# Shaping a nanobody against a phage tail assembly chaperone

The target is a tail assembly chaperone from unclassified Caudoviricetes, or possibly one domain of it: MSQNTSTGTVLTGAGIDFFFKRRIISAFEIEARGMKMNRGPSALQQVKMLGLVPENSRSKKNGLKAIVAHIKELDPNYEPSENVKKLMA

The starting nanobody, numbered sequentially rather than by an antibody scheme: QVQLVESGGGLVQPGGSLRLSCAASGFTFSNYFVNWYRQVPGQGLEWVTSISSGGNTYYADSVKGRFTVSRDNPKSTVSLQMNSLKPEDTGVYYCMADPEYTSGGTHWGQGTQVTVSS

This is the structural model for those sequences.
Amino acid sequence: MSQNTSTGTVLTGAGIDFFFKRRIISAFEIEARGMKMNRGPSALQQVKMLGLVPENSRSKKNGLKAIVAHIKELDPNYEPSENVKKLMA
Amino acid sequence: QVQLVESGGGLVQPGGSLRLSCAASGFTFSNYFVNWYRQVPGQGLEWVTSISSGGNTYYADSVKGRFTVSRDNPKSTVSLQMNSLKPEDTGVYYCMADPEYTSGGTHWGQGTQVTVSS
Repeated sequence: MSQNTSTGTVLTGAGIDFFFKRRIISAFEIEARGMKMNRGPSALQQVKMLGLVPENSRSKKNGLKAIVAHIKELDPNYEPSENVKKLMA
Repeated sequence: QVQLVESGGGLVQPGGSLRLSCAASGFTFSNYFVNWYRQVPGQGLEWVTSISSGGNTYYADSVKGRFTVSRDNPKSTVSLQMNSLKPEDTGVYYCMADPEYTSGGTHWGQGTQVTVSS
């Protein structure tokens, strides 16, 4: 049995890209609860790396709005959670 | 009443295996993207693995080839098979359900302790 065998489907291309962008939204929620992600860029830094807000932006709210809008363009059926909606308000 | 409950944690020697379970109730589990995070006290959360509502799986580089995530939507459960465990895998493992195509809230379990030590 291969150690790389998965019980689900491993996506490539557009599907993997969407997954990683979706995780940025989850990172905003985690940070808003006062929890820190271990290692790696913050949620806002990741949005900057995608070019969705200016490099000098300091606004987590604007960063979150930008990634949510981007995800909706990729999948119009996407619906942000109630927690995400509150964070953007 | 919405619940996520993790189970299956414990003490295991390096090289051993554990199988964690995340059981859901009170929401339409099959519409949710389910994630596993882990945390060592005093440190931040580390993403471990995720499984989409459609069954697509994603793994952190540190666990690829050793961990396998799966879901059983009729039973409203997600399982995490952890093989070839290392001391670095020690931590509290949380499952988290995130709505994919619904306006529900994000749901977290209480966590289950995994300790990998001689």

All structures and binding effects described here are predicted by computation, and none has been measured in the laboratory.

## The middle of CDR3

The first mutant carries Glu100Asp in the binder's CDR3, and predicted binding is reduced relative to the starting design, our baseline. Glu100 only grazes target Arg22 and Tyr78. Aspartate keeps the charge on a shorter side chain, but the mutant cannot be placed reliably on the target, so its contacts offer no explanation.

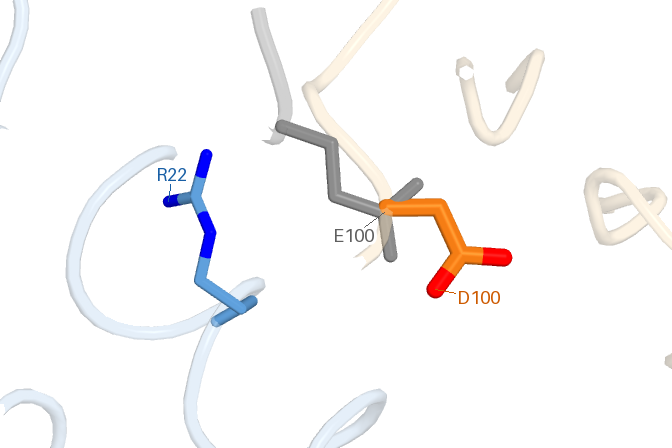
Binder Glu100Asp beside target Arg22, with the old side chain in gray, the new one in orange and the target in blue. Only one of the repeated predictions is pictured each time, with dashes for its possible hydrogen bonds; the discussion ignores those that don't recur across predictions.

Thr102Ile, further along the loop, is predicted to be harmful. Thr102 makes marginal contact with target Glu79, and the isoleucine version has no dependable binding geometry. Trading a hydroxyl for more hydrocarbon may be unfavorable in these polar surroundings.

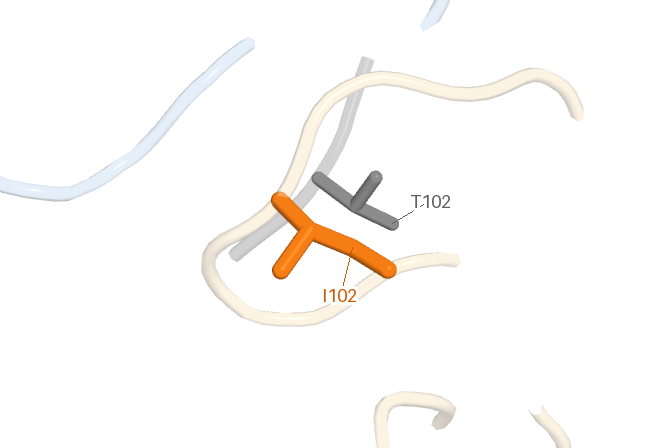
Binder Thr102Ile laid onto the earlier design's pose, with no target residue near enough to draw.

The Tyr101Leu mutant is a poorer predicted binder. Tyr101 hydrogen-bonds to target Asp75 and rests against Asn77, whereas with leucine the complex becomes uncertain. Leucine has neither the hydroxyl nor the flat ring, and either loss could matter.

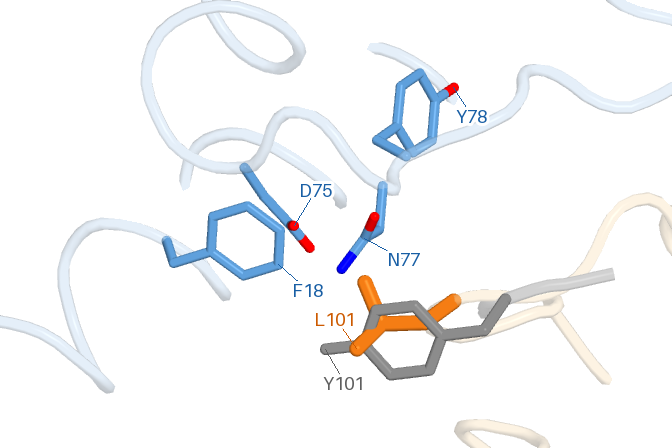
Binder Tyr101Leu with target Phe18, Asp75, Asn77 and Tyr78.

## CDR2 beside target Phe19

In CDR2, Tyr58Phe is expected to reduce affinity. The binder's tyrosine lies against target Leu11 and Phe19. Phenylalanine would seem to suit such hydrophobic neighbors, yet the mutant has no well-defined placement. Only the hydroxyl is removed, which suggests it has a role that the packing contacts do not reveal.

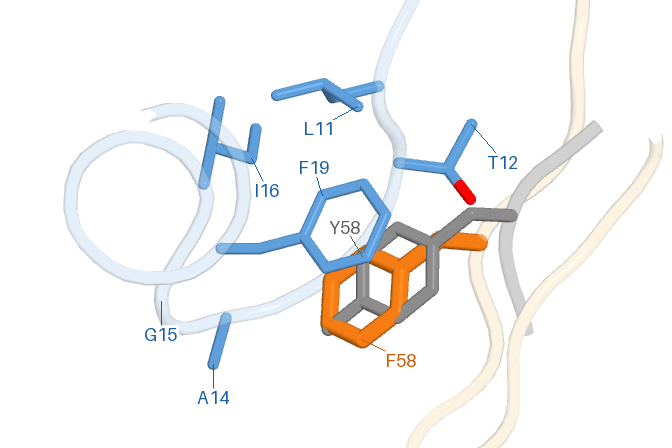
Binder Tyr58Phe among target residues including Leu11, Ile16 and Phe19.

## CDR3 along target Glu79 to Lys85

Gly104Ser is predicted to be deleterious. The binder's Gly104 brushes target Ser81 and Glu82, and no trustworthy complex emerges with serine. Glycine allows backbone angles that other residues adopt with difficulty, so even a small side chain may disturb the loop.

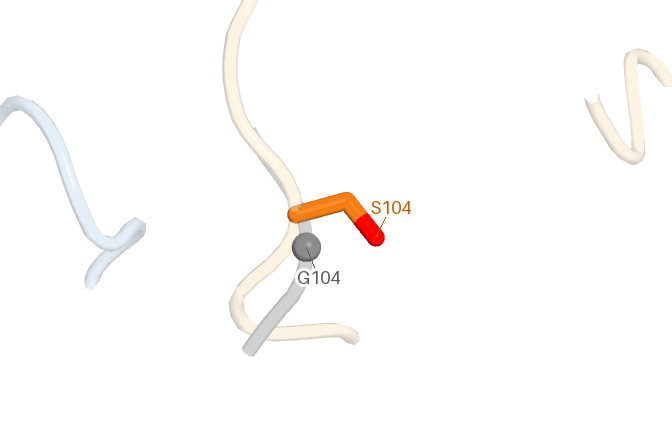
Binder Gly104Ser, with no target residue within drawing distance.

Next door, Ser103Asp reduces predicted binding. Ser103 sits at the fringe of the interface, just reaching target Glu79 and Lys85. Repulsion between the new carboxylate and Glu79 is conceivable, but the mutant's position is too uncertain to show it.

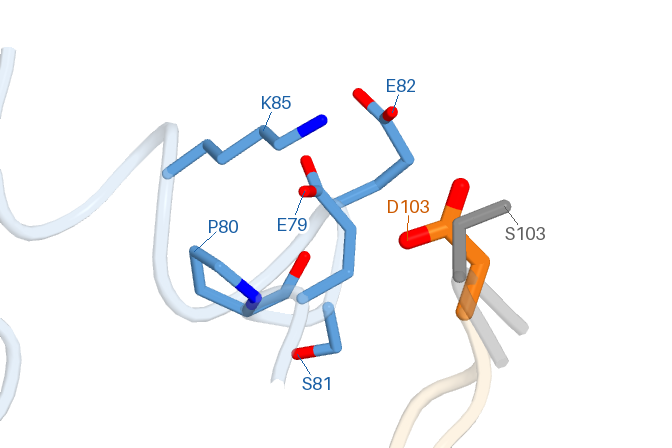
Binder Ser103Asp with target Glu79, Pro80, Ser81, Glu82 and Lys85.

The opposite charge, Ser103Lys, is also predicted to be harmful. Serine's light contacts with target Glu79 and Lys85 again give way to an unresolved complex. Since both charges fare poorly, simple electrostatics is a weak explanation, and the loop may instead prefer a small, neutral residue here. The starting design remains the baseline.

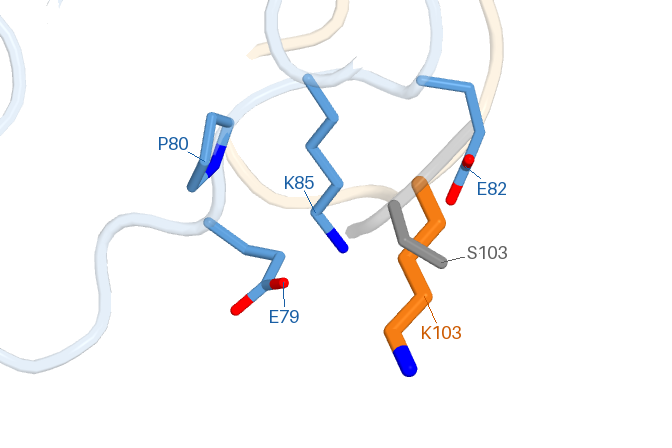
Binder Ser103Lys with target Glu79, Pro80, Glu82 and Lys85.

## The target helix from Phe19 to Glu29

Asp98Glu, near the start of CDR3, is expected to enhance affinity. Asp98 forms a salt bridge with target Arg22 while lying close to the like-charged Glu29. Glutamate retains both features, and adds a salt bridge to target Arg23 and a hydrogen bond to Ser26. Its extra methylene probably lets the carboxylate reach more of this polar helix face.

Elsewhere, binder Asn35 gains a hydrogen bond to target Arg23, and binder Asn56 loses its packing against target Leu11. The swap is carried forward as the new baseline.

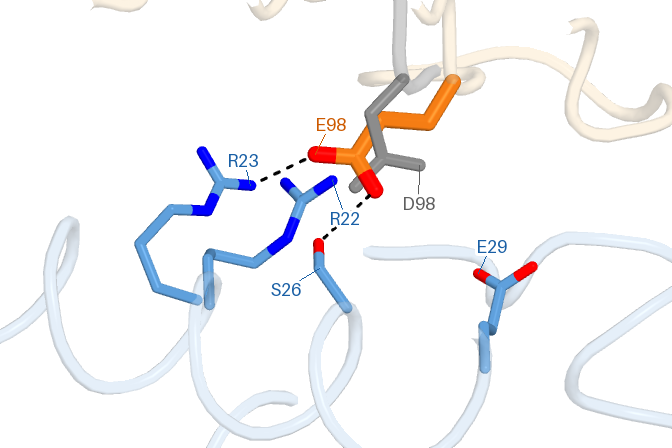
Binder Asp98Glu with target Arg22, Arg23, Ser26 and Glu29.

With Ser50Trp in CDR2, predicted binding is sharply reduced. The small serine sits against target Phe19, and the tryptophan mutant finds no convincing fit. Binder Phe33, Trp47 and Tyr58 already gather around that target ring, so there is probably no room for an indole.

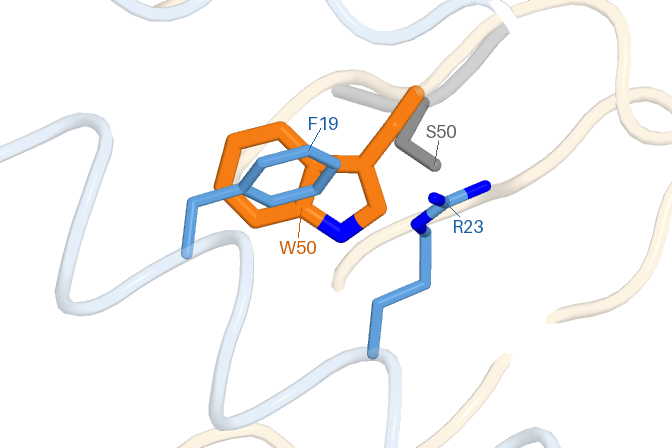
Binder Ser50Trp with target Phe19 and Arg23.

## The edges of CDR2 and CDR3

Thr57Lys is predicted to be neutral and is not kept. In the baseline, Thr57 leans on target Thr5, while lysine finds no lasting partner. The salt bridge from binder Glu98 to target Arg23 also disappears, suggesting that neither contact is essential.

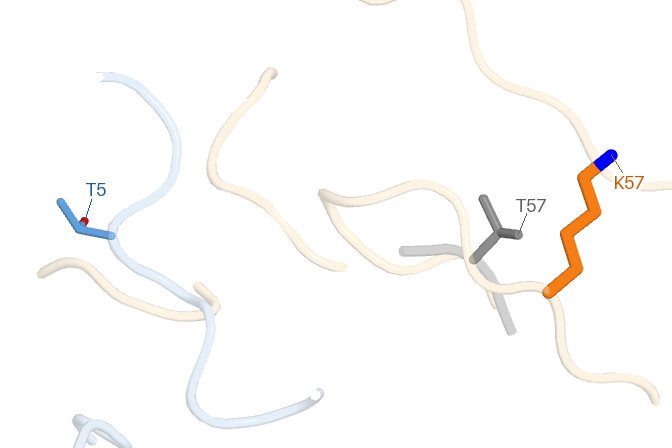
Binder Thr57Lys near target Thr5.

Glu100Asp returns, now alongside Glu98, and predicted binding is improved. Where Glu100 only skims target Arg22 and Glu79, Asp100 makes a salt bridge with Arg22. Binder Tyr101 also gains packing against target Asp75.

The same swap is predicted to be harmful in the starting design, and the only sequence difference is at binder position 98. Glu98 may position the loop so that the shorter acid meets the arginine well. The effect of a swap can therefore depend on its neighbors. The baseline now carries both Glu98 and Asp100.

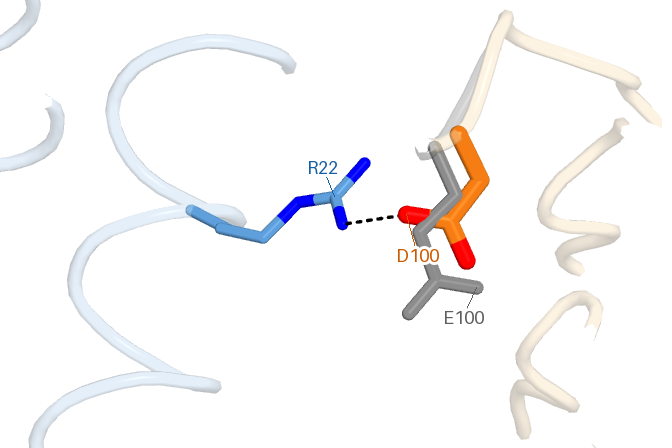
Binder Glu100Asp next to target Arg22.

Back in CDR2, Gly55Thr leaves predicted binding essentially unchanged. Neither glycine nor threonine engages the target consistently, which fits a position outside the working interface. The baseline keeps Gly55.

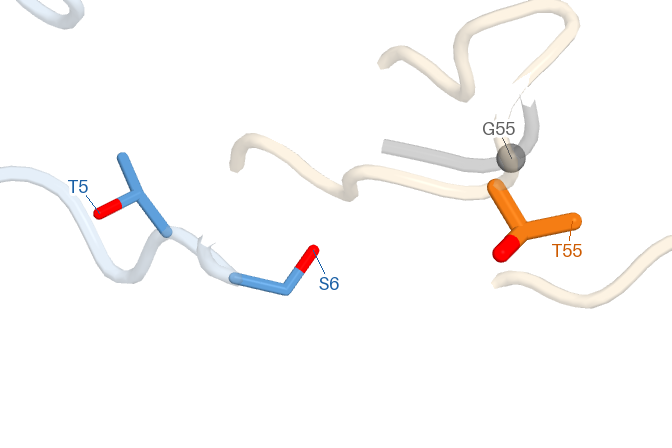
Binder Gly55Thr with target Thr5 and Ser6.

## Across the target's helices and adjoining loops

Tyr58Leu gives a far poorer predicted binder. Tyr58 contacts target Phe19 in this baseline, and with leucine the nanobody cannot be positioned with any assurance. Taken with Tyr58Phe, this suggests that hydrophobicity alone is insufficient and that the site favors the whole tyrosine side chain.

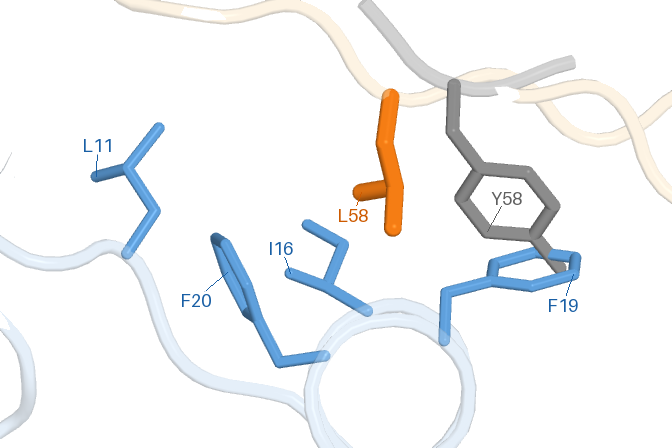
Binder Tyr58Leu with target Leu11, Ile16, Phe19 and Phe20.

Gly104Ser, repeated on the current baseline, is predicted to be strongly deleterious. The binder's Gly104 now shares a backbone-to-backbone hydrogen bond with target Glu82, while serine again leaves the complex poorly defined. A side chain could crowd this close approach or alter the backbone shape that supports it.

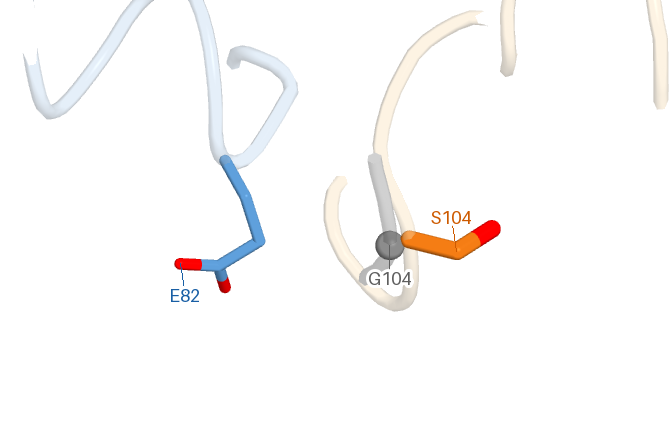
Binder Gly104Ser beside target Glu82.

Tyr101Asp is expected to reduce affinity greatly. Tyr101 hydrogen-bonds to target Asp75 and packs against both Asp75 and Asn77, but the mutant yields no reliable arrangement to compare. Like leucine, aspartate removes the ring and its hydroxyl, the likely shared cause. It may also be repelled by target Asp75.

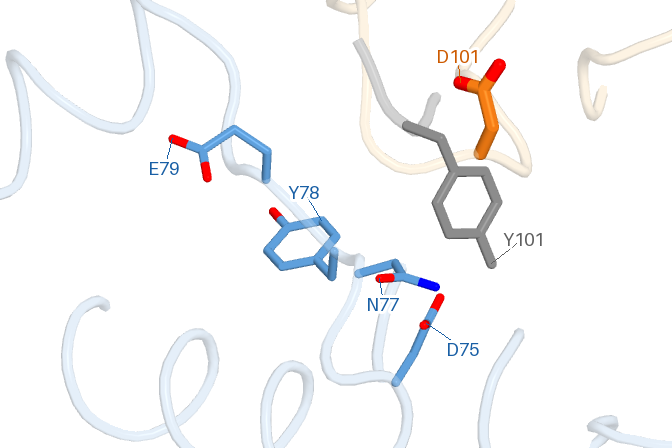
Binder Tyr101Asp with target Asp75, Asn77, Tyr78 and Glu79.

Glu98Trp is predicted to be very harmful. It removes the carboxylate that pairs with target Arg22 and Arg23 and hydrogen-bonds to Ser26, and no credible binding mode takes its place. A bulky, uncharged ring seems ill suited to a site that accepts aspartate and favors glutamate.

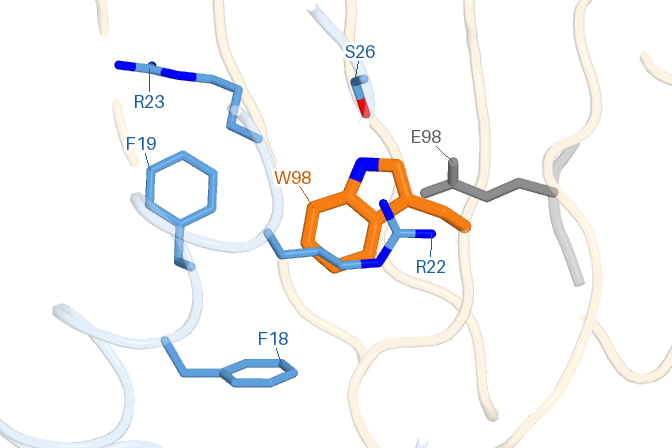
Binder Glu98Trp with target Phe18, Phe19, Arg22, Arg23 and Ser26.

## Near the target's termini

Asn56His in CDR2 is predicted to be harmless, but brings no gain and is not adopted. The position lies near the target's N-terminal stretch, where neither asparagine nor histidine holds a persistent contact. As at binder positions 55 and 57, there appears to be little to disrupt.

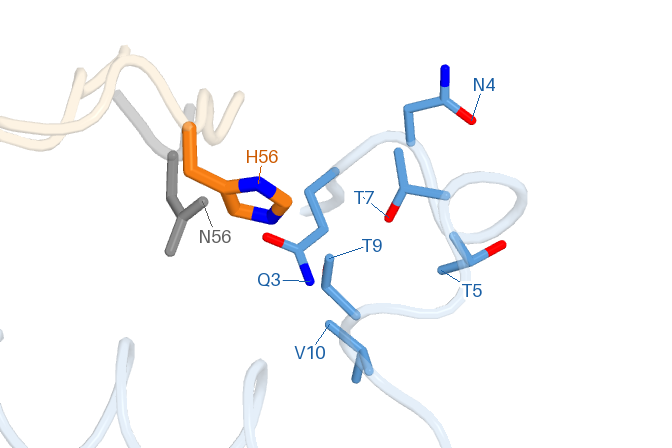
Binder Asn56His with target Gln3, Asn4, Thr5, Thr7, Thr9 and Val10.

With Gly105Phe in CDR3, predicted binding is greatly improved. Gly105 scarcely reaches target Glu82 and Asn83, whereas phenylalanine packs against Glu82. Although glutamate ends in a charge, its methylene groups offer a surface on which a ring can rest.

The neighboring binder Thr106 also exchanges a hydrogen bond to target Ser81 for one to Asn83. The gain may come from the new packing, a resettled loop or both, and the swap is kept.

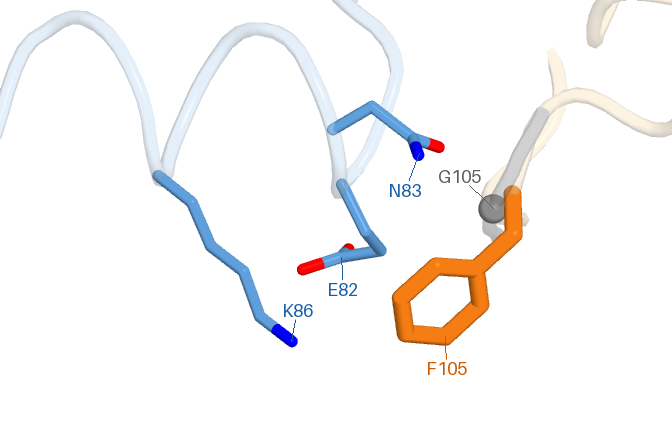
Binder Gly105Phe with target Glu82, Asn83 and Lys86.

## The interface as a whole

The best design combines Asp98Glu, Glu100Asp and Gly105Phe. It is a far better predicted binder than the starting nanobody, and its interface is modelled with confidence.

Its sequence is: QVQLVESGGGLVQPGGSLRLSCAASGFTFSNYFVNWYRQVPGQGLEWVTSISSGGNTYYADSVKGRFTVSRDNPKSTVSLQMNSLKPEDTGVYYCMAEPDYTSGFTHWGQGTQVTVSS

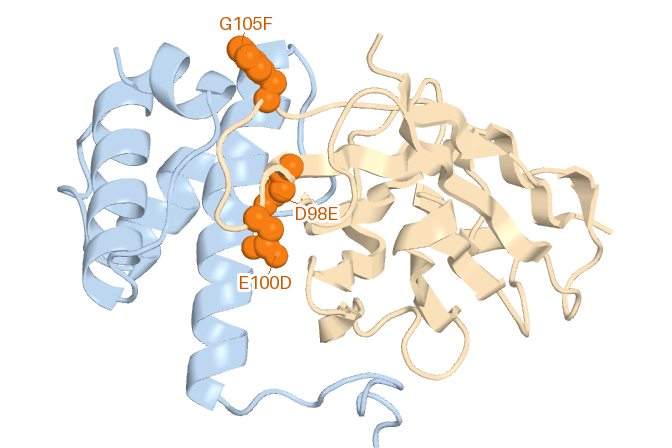
The whole final complex, with the target in pale blue, the binder in pale orange and the side chains that differ from the start as orange spheres.

Against this target, the predictions favor acids of the appropriate length facing Arg22. In the final complex, binder Glu98 and Asp100 both form salt bridges with that arginine, and Glu98 also hydrogen-bonds to target Ser26. Aspartate at 100 is favored only once glutamate is present at 98. Further along CDR3, the predictions favor tyrosine at 101 against target Asp75, Asn77 and Tyr78, then glycine at 104 for backbone pairing with target Glu82, and phenylalanine at 105 to pack against the same residue. Binder Thr106 supplies hydrogen bonds to target Glu29 and Asn83.

Target Phe19 is enclosed by the binder's aromatic Phe33, Trp47 and Tyr58, with the small Ser50 alongside. Framework residues Tyr37, Leu45 and Trp108 cover the target's hydrophobic Ile30, Met35 and Met37, and the backbone of binder Leu45 pairs with target Lys36 and Asn38. No mutant tests these framework residues, Phe33 or Thr106, so their roles rest on the modelled structure alone.

The predictions disfavor bulk at binder positions 50 and 98, replacing the tyrosines at 58 and 101, isoleucine at 102, either charge at 103 and serine at 104. Binder positions 55 to 57 tolerate the swaps tried, but show no predicted gain from them.